# Designing a minibinder against a Rhizobium etli esterase domain

The target is an SGNH family esterase domain-containing protein from Rhizobium etli, possibly represented here by a single domain. The binder has 85 residues.

Target sequence: MLAGGNEAVGAGEMIAAYQQLIARARLSGLKTMLCTLLPFEGTNPEFPKGGYYTSAKERIRQQVNHYIRNDADADATMDFDALMRDPARPTRLKPDYDCGDHIHPNDAGYRAMAEAIDLSFLD

Starting binder: MALIILRSKNGDPVAIMLDGRPSDESFISAFIRTFAERRGDPDLEDRLFEQARRAREEAAAAGADDAAVLFDLSSDDDDVFRLAS

The site includes target strand K31–C35, neighboring loops, and helical residues such as L21, Y110 and A114. The binder's second strand pairs with that strand, and its first helix lies across the stretch from Y110 onward.

All structures and binding effects here are computed, drawn from a model's assessment of the interface rather than from measurement. Each round mutates the best design so far, called the reference. Mutated residues belong to the binder, and the partners named for them belong to the target.

## Round 1: K9→R + F31→E + L83→F

Q: K9 hydrogen-bonds to target D123, F31 packs against A114, I117 and L122, and L83 touches L30. Does K9→R + F31→E + L83→F tighten the predicted grip?

A: Seemingly not; it loosens greatly, and no reliable pose emerges. Placing glutamate's charge against a hydrophobic patch is a plausible cause, though the mutations are not separated.

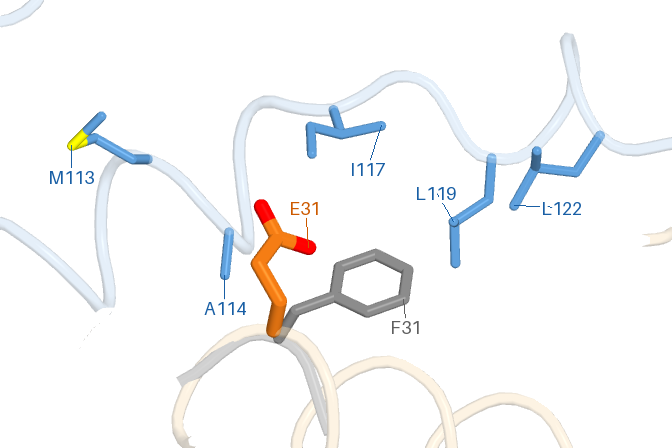
F31→E near target A114, I117 and L122, with the old side chain gray, the new one orange and target residues blue. In every panel, a dashed line is a polar contact in that particular model; the text goes by what most predictions agree on, which may be fewer bonds.

## Round 2: K9→P

Q: Loop residue K9 rests against target D123, sharing a backbone hydrogen bond. Does K9→P leave predicted binding intact?

A: Yes, essentially untouched, so the reference stays. Proline makes no lasting contact, while binder F81, L83 and A84 pick up target L30, A25 and R24, respectively. The D123 bond appears dispensable or compensated.

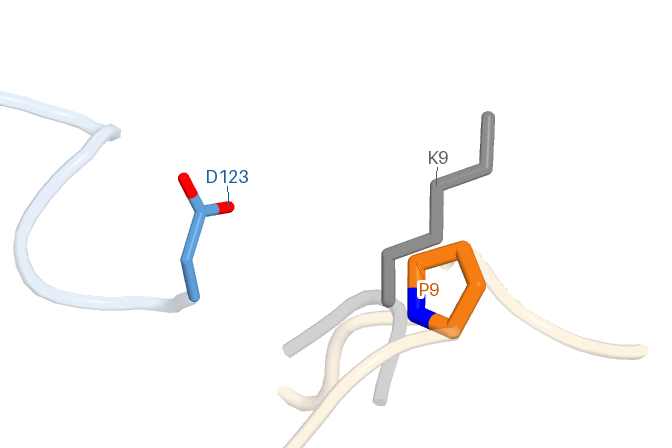
K9→P beside target D123.

## Round 3: S23→T + F31→I + R38→P

Q: S23's backbone bonds to target Y110. In the helix, F31 covers A114, I117 and L122, and R38 touches L119. Does S23→T + F31→I + R38→P gain or lose predicted affinity?

A: It loses a great deal, with no dependable pose. Proline may disrupt the helix, and branched isoleucine may fit poorly, but no single culprit is established.

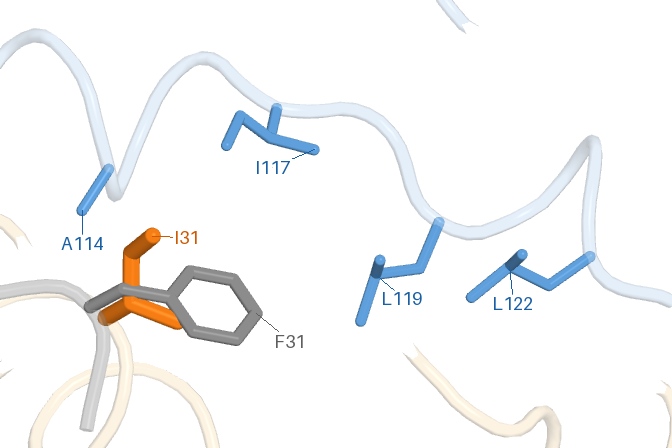
F31→I near target A114, I117, L119 and L122.

## Round 4: F31→M + T34→K

Q: F31 meets target A114, I117 and L122, while T34, a helical turn away, meets A114 and E115. Is F31→M + T34→K likely to harm binding?

A: No, it is predicted to be neutral. In a shifted pose, M31 keeps A114 and I117, while K34 bonds to their backbones and touches L119. Flexible, hydrophobic methionine seems an adequate substitute for the ring.

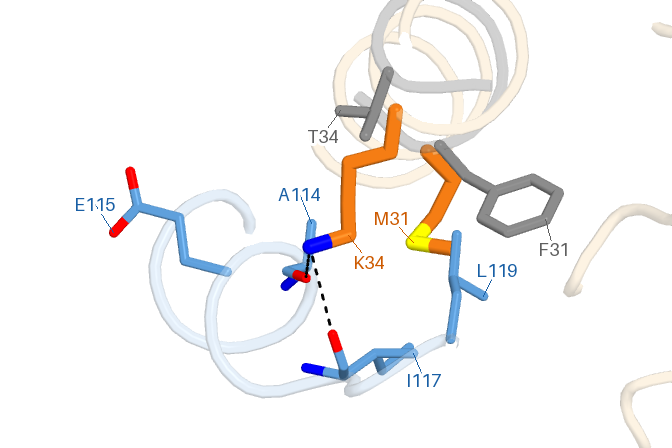
T34→K + F31→M near target A114, E115, I117 and L119, with the old binder overlaid on the new pose.

## Round 5: K9→P + R21→Y + A30→D

Q: K9 contacts target D123, loop residue R21 bonds to L38's backbone and touches F40 and I103, and A30 sits against Y110. True or false: K9→P + R21→Y + A30→D weakens predicted binding.

A: True, and the pose becomes uncertain. K9→P alone is neutral, so suspicion falls on the other two. Tyrosine may crowd the loop, or aspartate may sit badly against Y110's ring.

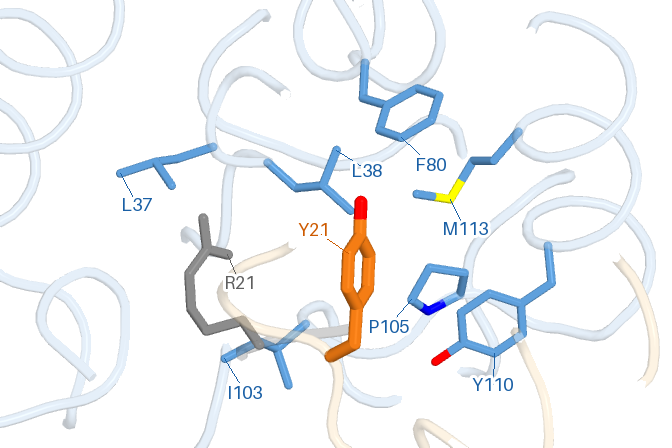
R21→Y near target L38, F80, I103 and Y110.

## Round 6: I16→F + R21→K + R38→Y

Q: Strand residue I16 touches target M33 and L122, R21 reaches L38, F40 and I103, and R38 meets L119. Does I16→F + R21→K + R38→Y hold on more tightly in the model?

A: Seemingly not; its grip stays similar as the pose shifts. F16 loses steady contact, and K21 moves to target M1. Y38 keeps L119 and hydrogen-bonds to D123, perhaps offsetting the losses.

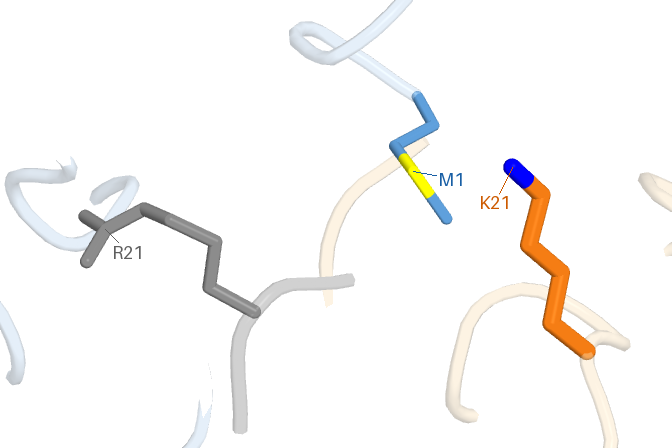
R21→K near target M1, with the old binder overlaid on the new pose.

## Round 7: L6→R + R21→N + F27→Y

Q: L6 touches target L122, R21 bonds to L38, and helical F27 nestles among F80, Y110, M113, A114 and I117. Does L6→R + R21→N + F27→Y preserve predicted binding?

A: Yes, about unchanged, although the pose moves. R6 and N21 make no stable contacts, Y27 keeps only Y110, and binder F31 picks up target M113. Arginine at 21 therefore seems optional.

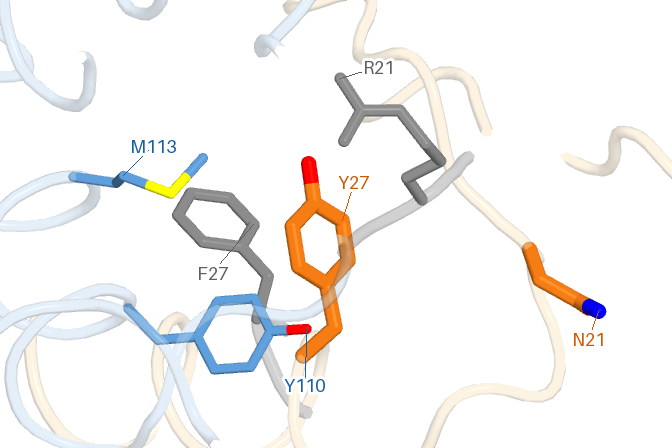
R21→N + F27→Y near target Y110 and M113, with the old binder overlaid on the new pose.

## Round 8: P22→I + F27→Y + A84→L

Q: P22 touches target Y110, F27 fills the hydrophobic patch beside it, and A84 grazes R24. Does P22→I + F27→Y + A84→L raise or lower expected affinity?

A: Neither. I22 has no lasting partner, Y27 retains Y110 and M113, and L84's backbone bonds to R24. Keeping a ring at 27 may be enough here.

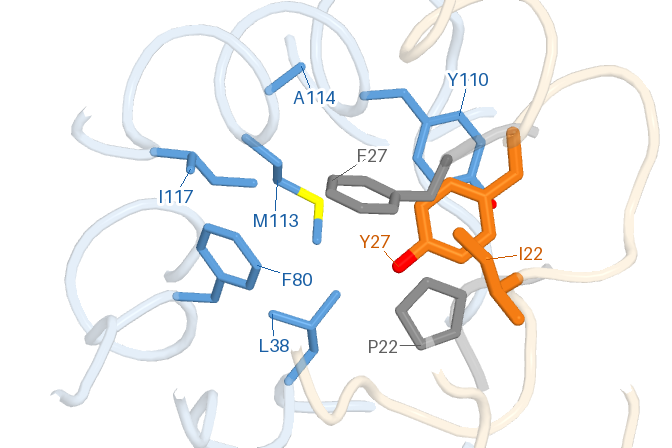
F27→Y + P22→I near target L38, F80, Y110 and M113.

## Round 9: S23→N + F27→S + R38→H

Q: S23 bonds to target Y110, F27 packs between F80, Y110 and I117, and R38 touches L119. Is S23→N + F27→S + R38→H likely to be harmful?

A: Yes, predicted binding falls sharply, and no credible pose remains. Unlike tyrosine, small polar serine would leave the hydrophobic patch unfilled, although the accompanying mutations may contribute.

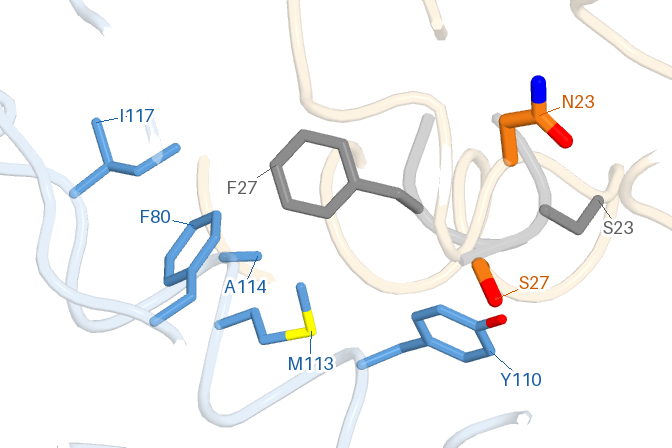
F27→S + S23→N near target F80, Y110, M113 and I117, with the variant overlaid on the earlier pose.

## Round 10: P13→F + S26→M

Q: P13 touches target L30 and pairs with K31's backbone, while S26 rests on Y110. True or false: P13→F + S26→M makes a weaker predicted binder.

A: False; it barely shifts. Both new residues keep the same partners, and binder R21 adds a bond to target I103's backbone. Extra bulk apparently brings little at these positions.

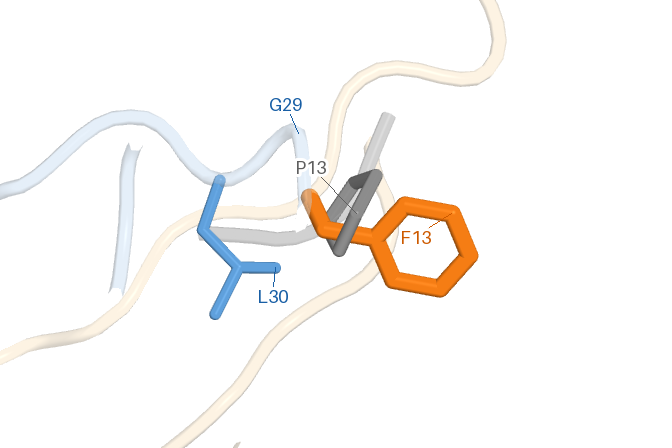
P13→F beside target G29 and L30.

## Round 11: L6→M + E37→A

Q: L6 touches target L122, and helical E37 forms a salt bridge with R111. Does L6→M + E37→A strengthen the modelled hold?

A: Seemingly not; it stays similar. Neither new residue keeps a steady contact, and the shifted pose loses some strand contacts with target K31 and C35. The R111 bridge appears nonessential.

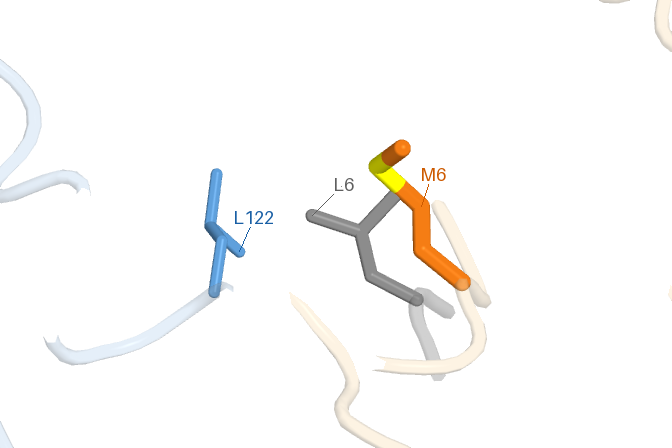
L6→M near target L122.

## Round 12: T34→V

Q: Helical T34 lies against target A114 and E115. Does T34→V leave predicted binding intact?

A: Yes, and it improves it, becoming the reference. V34 keeps both partners and adds R111. Replacing threonine's hydroxyl with a methyl probably suits A114 and the hydrocarbon portions of its charged neighbors. Lysine, with different contacts and a companion mutation, gives no such gain in round 4.

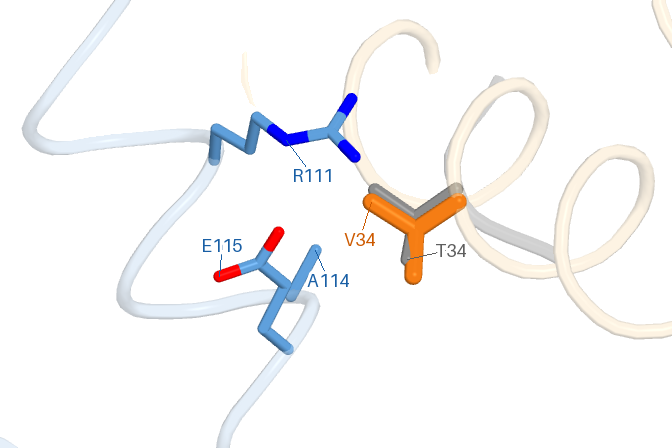
T34→V against target R111, A114 and E115.

## Round 13: N10→R

Q: Loop residue N10 only brushes target D123. Does N10→R gain or lose predicted affinity?

A: It gains, and is carried forward. R10 packs against D123, where its positive charge plausibly complements the acidic chain end. Binder D12, F31 and R38 lose contacts with target K31, I117 and L119, respectively, so contacts explain the gain only partly.

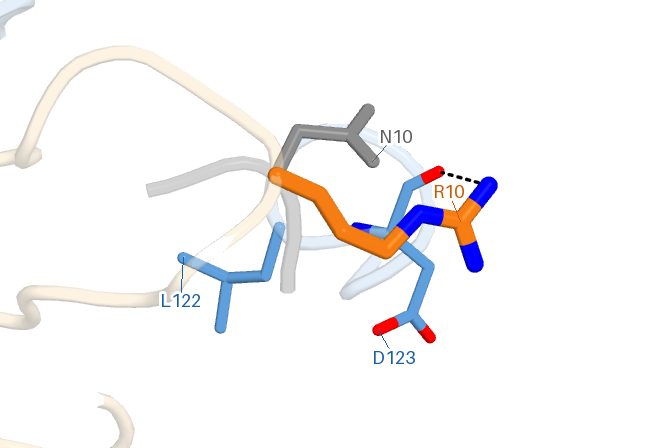
N10→R near target L122 and D123.

## Round 14: P22→V + S23→D

Q: In the current reference, P22 skims target H104 and Y110, while S23 bonds to and packs against Y110. Is P22→V + S23→D likely to harm binding?

A: No, it is predicted to help, and both mutations are kept. V22 packs against L38, Y110 and M113, and D23 bonds to Y110 through its backbone. Better hydrophobic filling is plausible, but isoleucine at 22 brings no gain in round 8, so the pairing may matter.

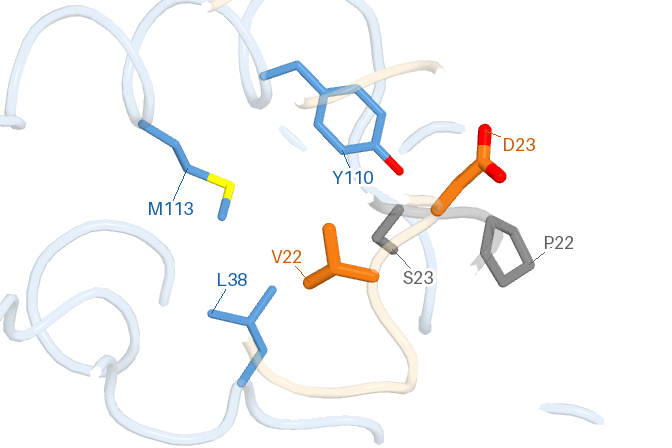
P22→V + S23→D near target L38, Y110 and M113, with the old binder overlaid on the new pose.

## Round 15: S8→T + K9→P + A84→P

Q: S8 grazes target L122, K9 now lacks a steady partner, and A84's backbone bonds to R24. True or false: S8→T + K9→P + A84→P weakens predicted binding.

A: False, it strengthens it, and this becomes the reference. P9 packs against L122, T8 brushes F121, and P84 skims S28 and L30. Binder D12 regains its salt bridge with target K31. Prolines may steady the loops, but K9→P alone is neutral in the starting design, and credit cannot be assigned.

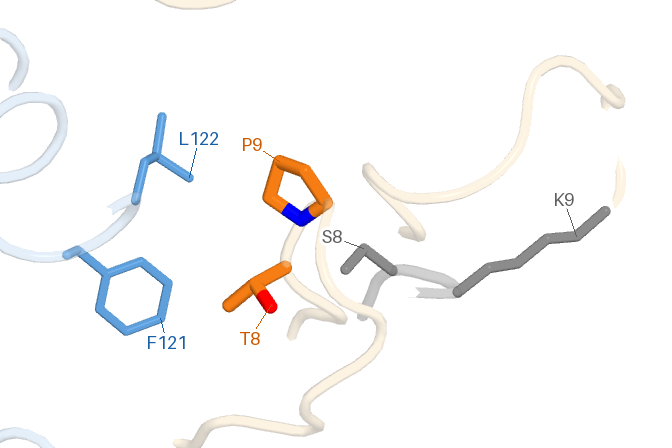
S8→T + K9→P near target F121 and L122, with the old binder overlaid on the new pose.

## Round 16: L6→M + M17→G + L18→V

Q: L6 now has no steady contact. Strand residue M17 packs among target Y18, L21, I22, T32 and L34, and L18 touches C35 and F80. Does L6→M + M17→G + L18→V grip more tightly in the model?

A: Seemingly not; its grip loosens, and the reference stays. G17 keeps the backbone bonds to M33 and C35 but loses the side-chain packing. V18 loses F80, and M6 merely grazes L122. Since L6→M is tolerated in round 11, the smaller strand residues are the likelier cause.

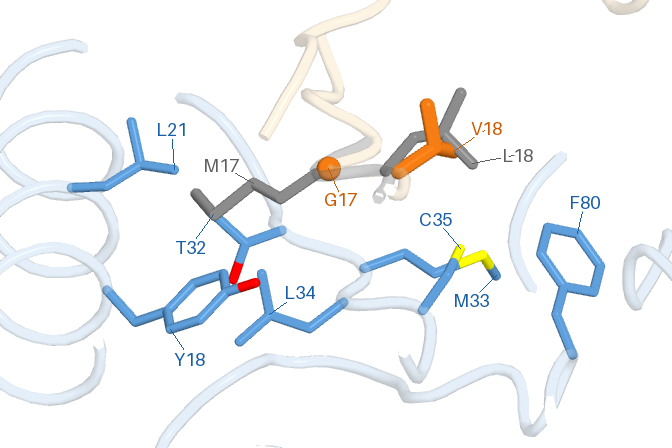
M17→G + L18→V near target Y18, L21, L34, C35 and F80.

## Round 17: A2→K + D77→T

Q: Neither strand residue A2 nor loop residue D77 has a steady target contact. Does A2→K + D77→T leave predicted binding intact?

A: Yes, essentially untouched, and the reference stays. Neither replacement engages the target, which probably explains the indifference.

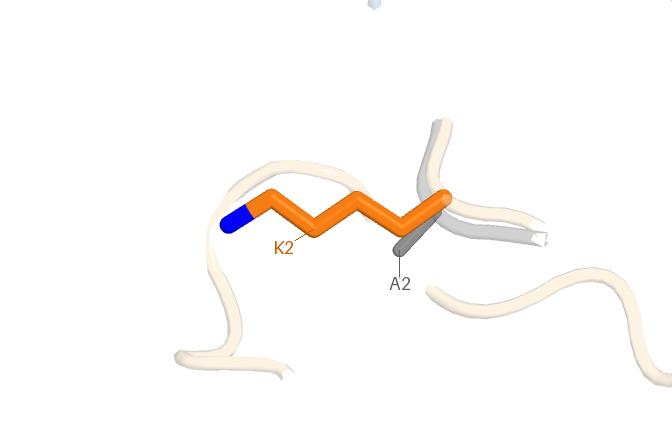
A2→K, with no target residue close enough to draw.

## The resulting design

The best design, from round 15, carries S8→T + K9→P + N10→R + P22→V + S23→D + T34→V + A84→P. Its modelled interface is confident, and its predicted binding is far better than the starting binder's.

Final binder: MALIILRTPRGDPVAIMLDGRVDDESFISAFIRVFAERRGDPDLEDRLFEQARRAREEAAAAGADDAAVLFDLSSDDDDVFRLPS

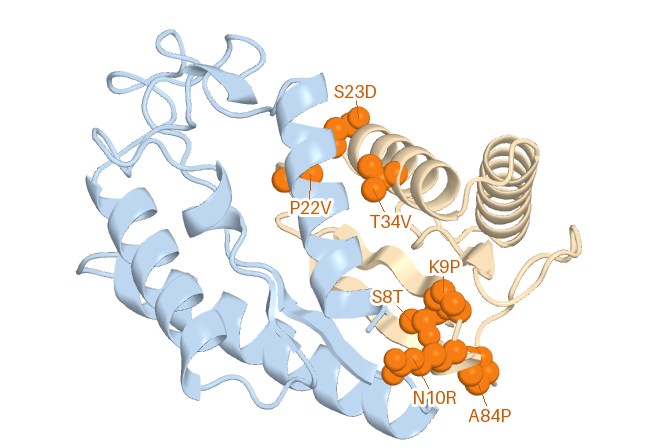
The final complex, with the target pale blue, the binder pale orange and side chains that differ from the start as orange spheres.

## What this target wants

The predictions favor a binder strand paired with target K31, M33 and C35, backed by substantial hydrophobic side chains such as the binder's M17 and L18. On the binder's helix, they favor an aromatic ring at 27, phenylalanine or methionine at 31, and valine at 34, covering the target surface from Y110 to I117.

In the binder's loops, they favor arginine at 10 near target D123, valine at 22 together with aspartate at 23, and threonine at 8 combined with prolines at 9 and 84. Only T34→V and N10→R show predicted gains on their own. Binder positions 2, 6, 13, 26, 37 and 77 appear tolerant.

The predictions argue against shrinking binder residues 17 and 18, removing the ring at 27, placing acids at 30 or 31, and putting proline in the helix at 38. Each of these warnings is an inference from combined mutations.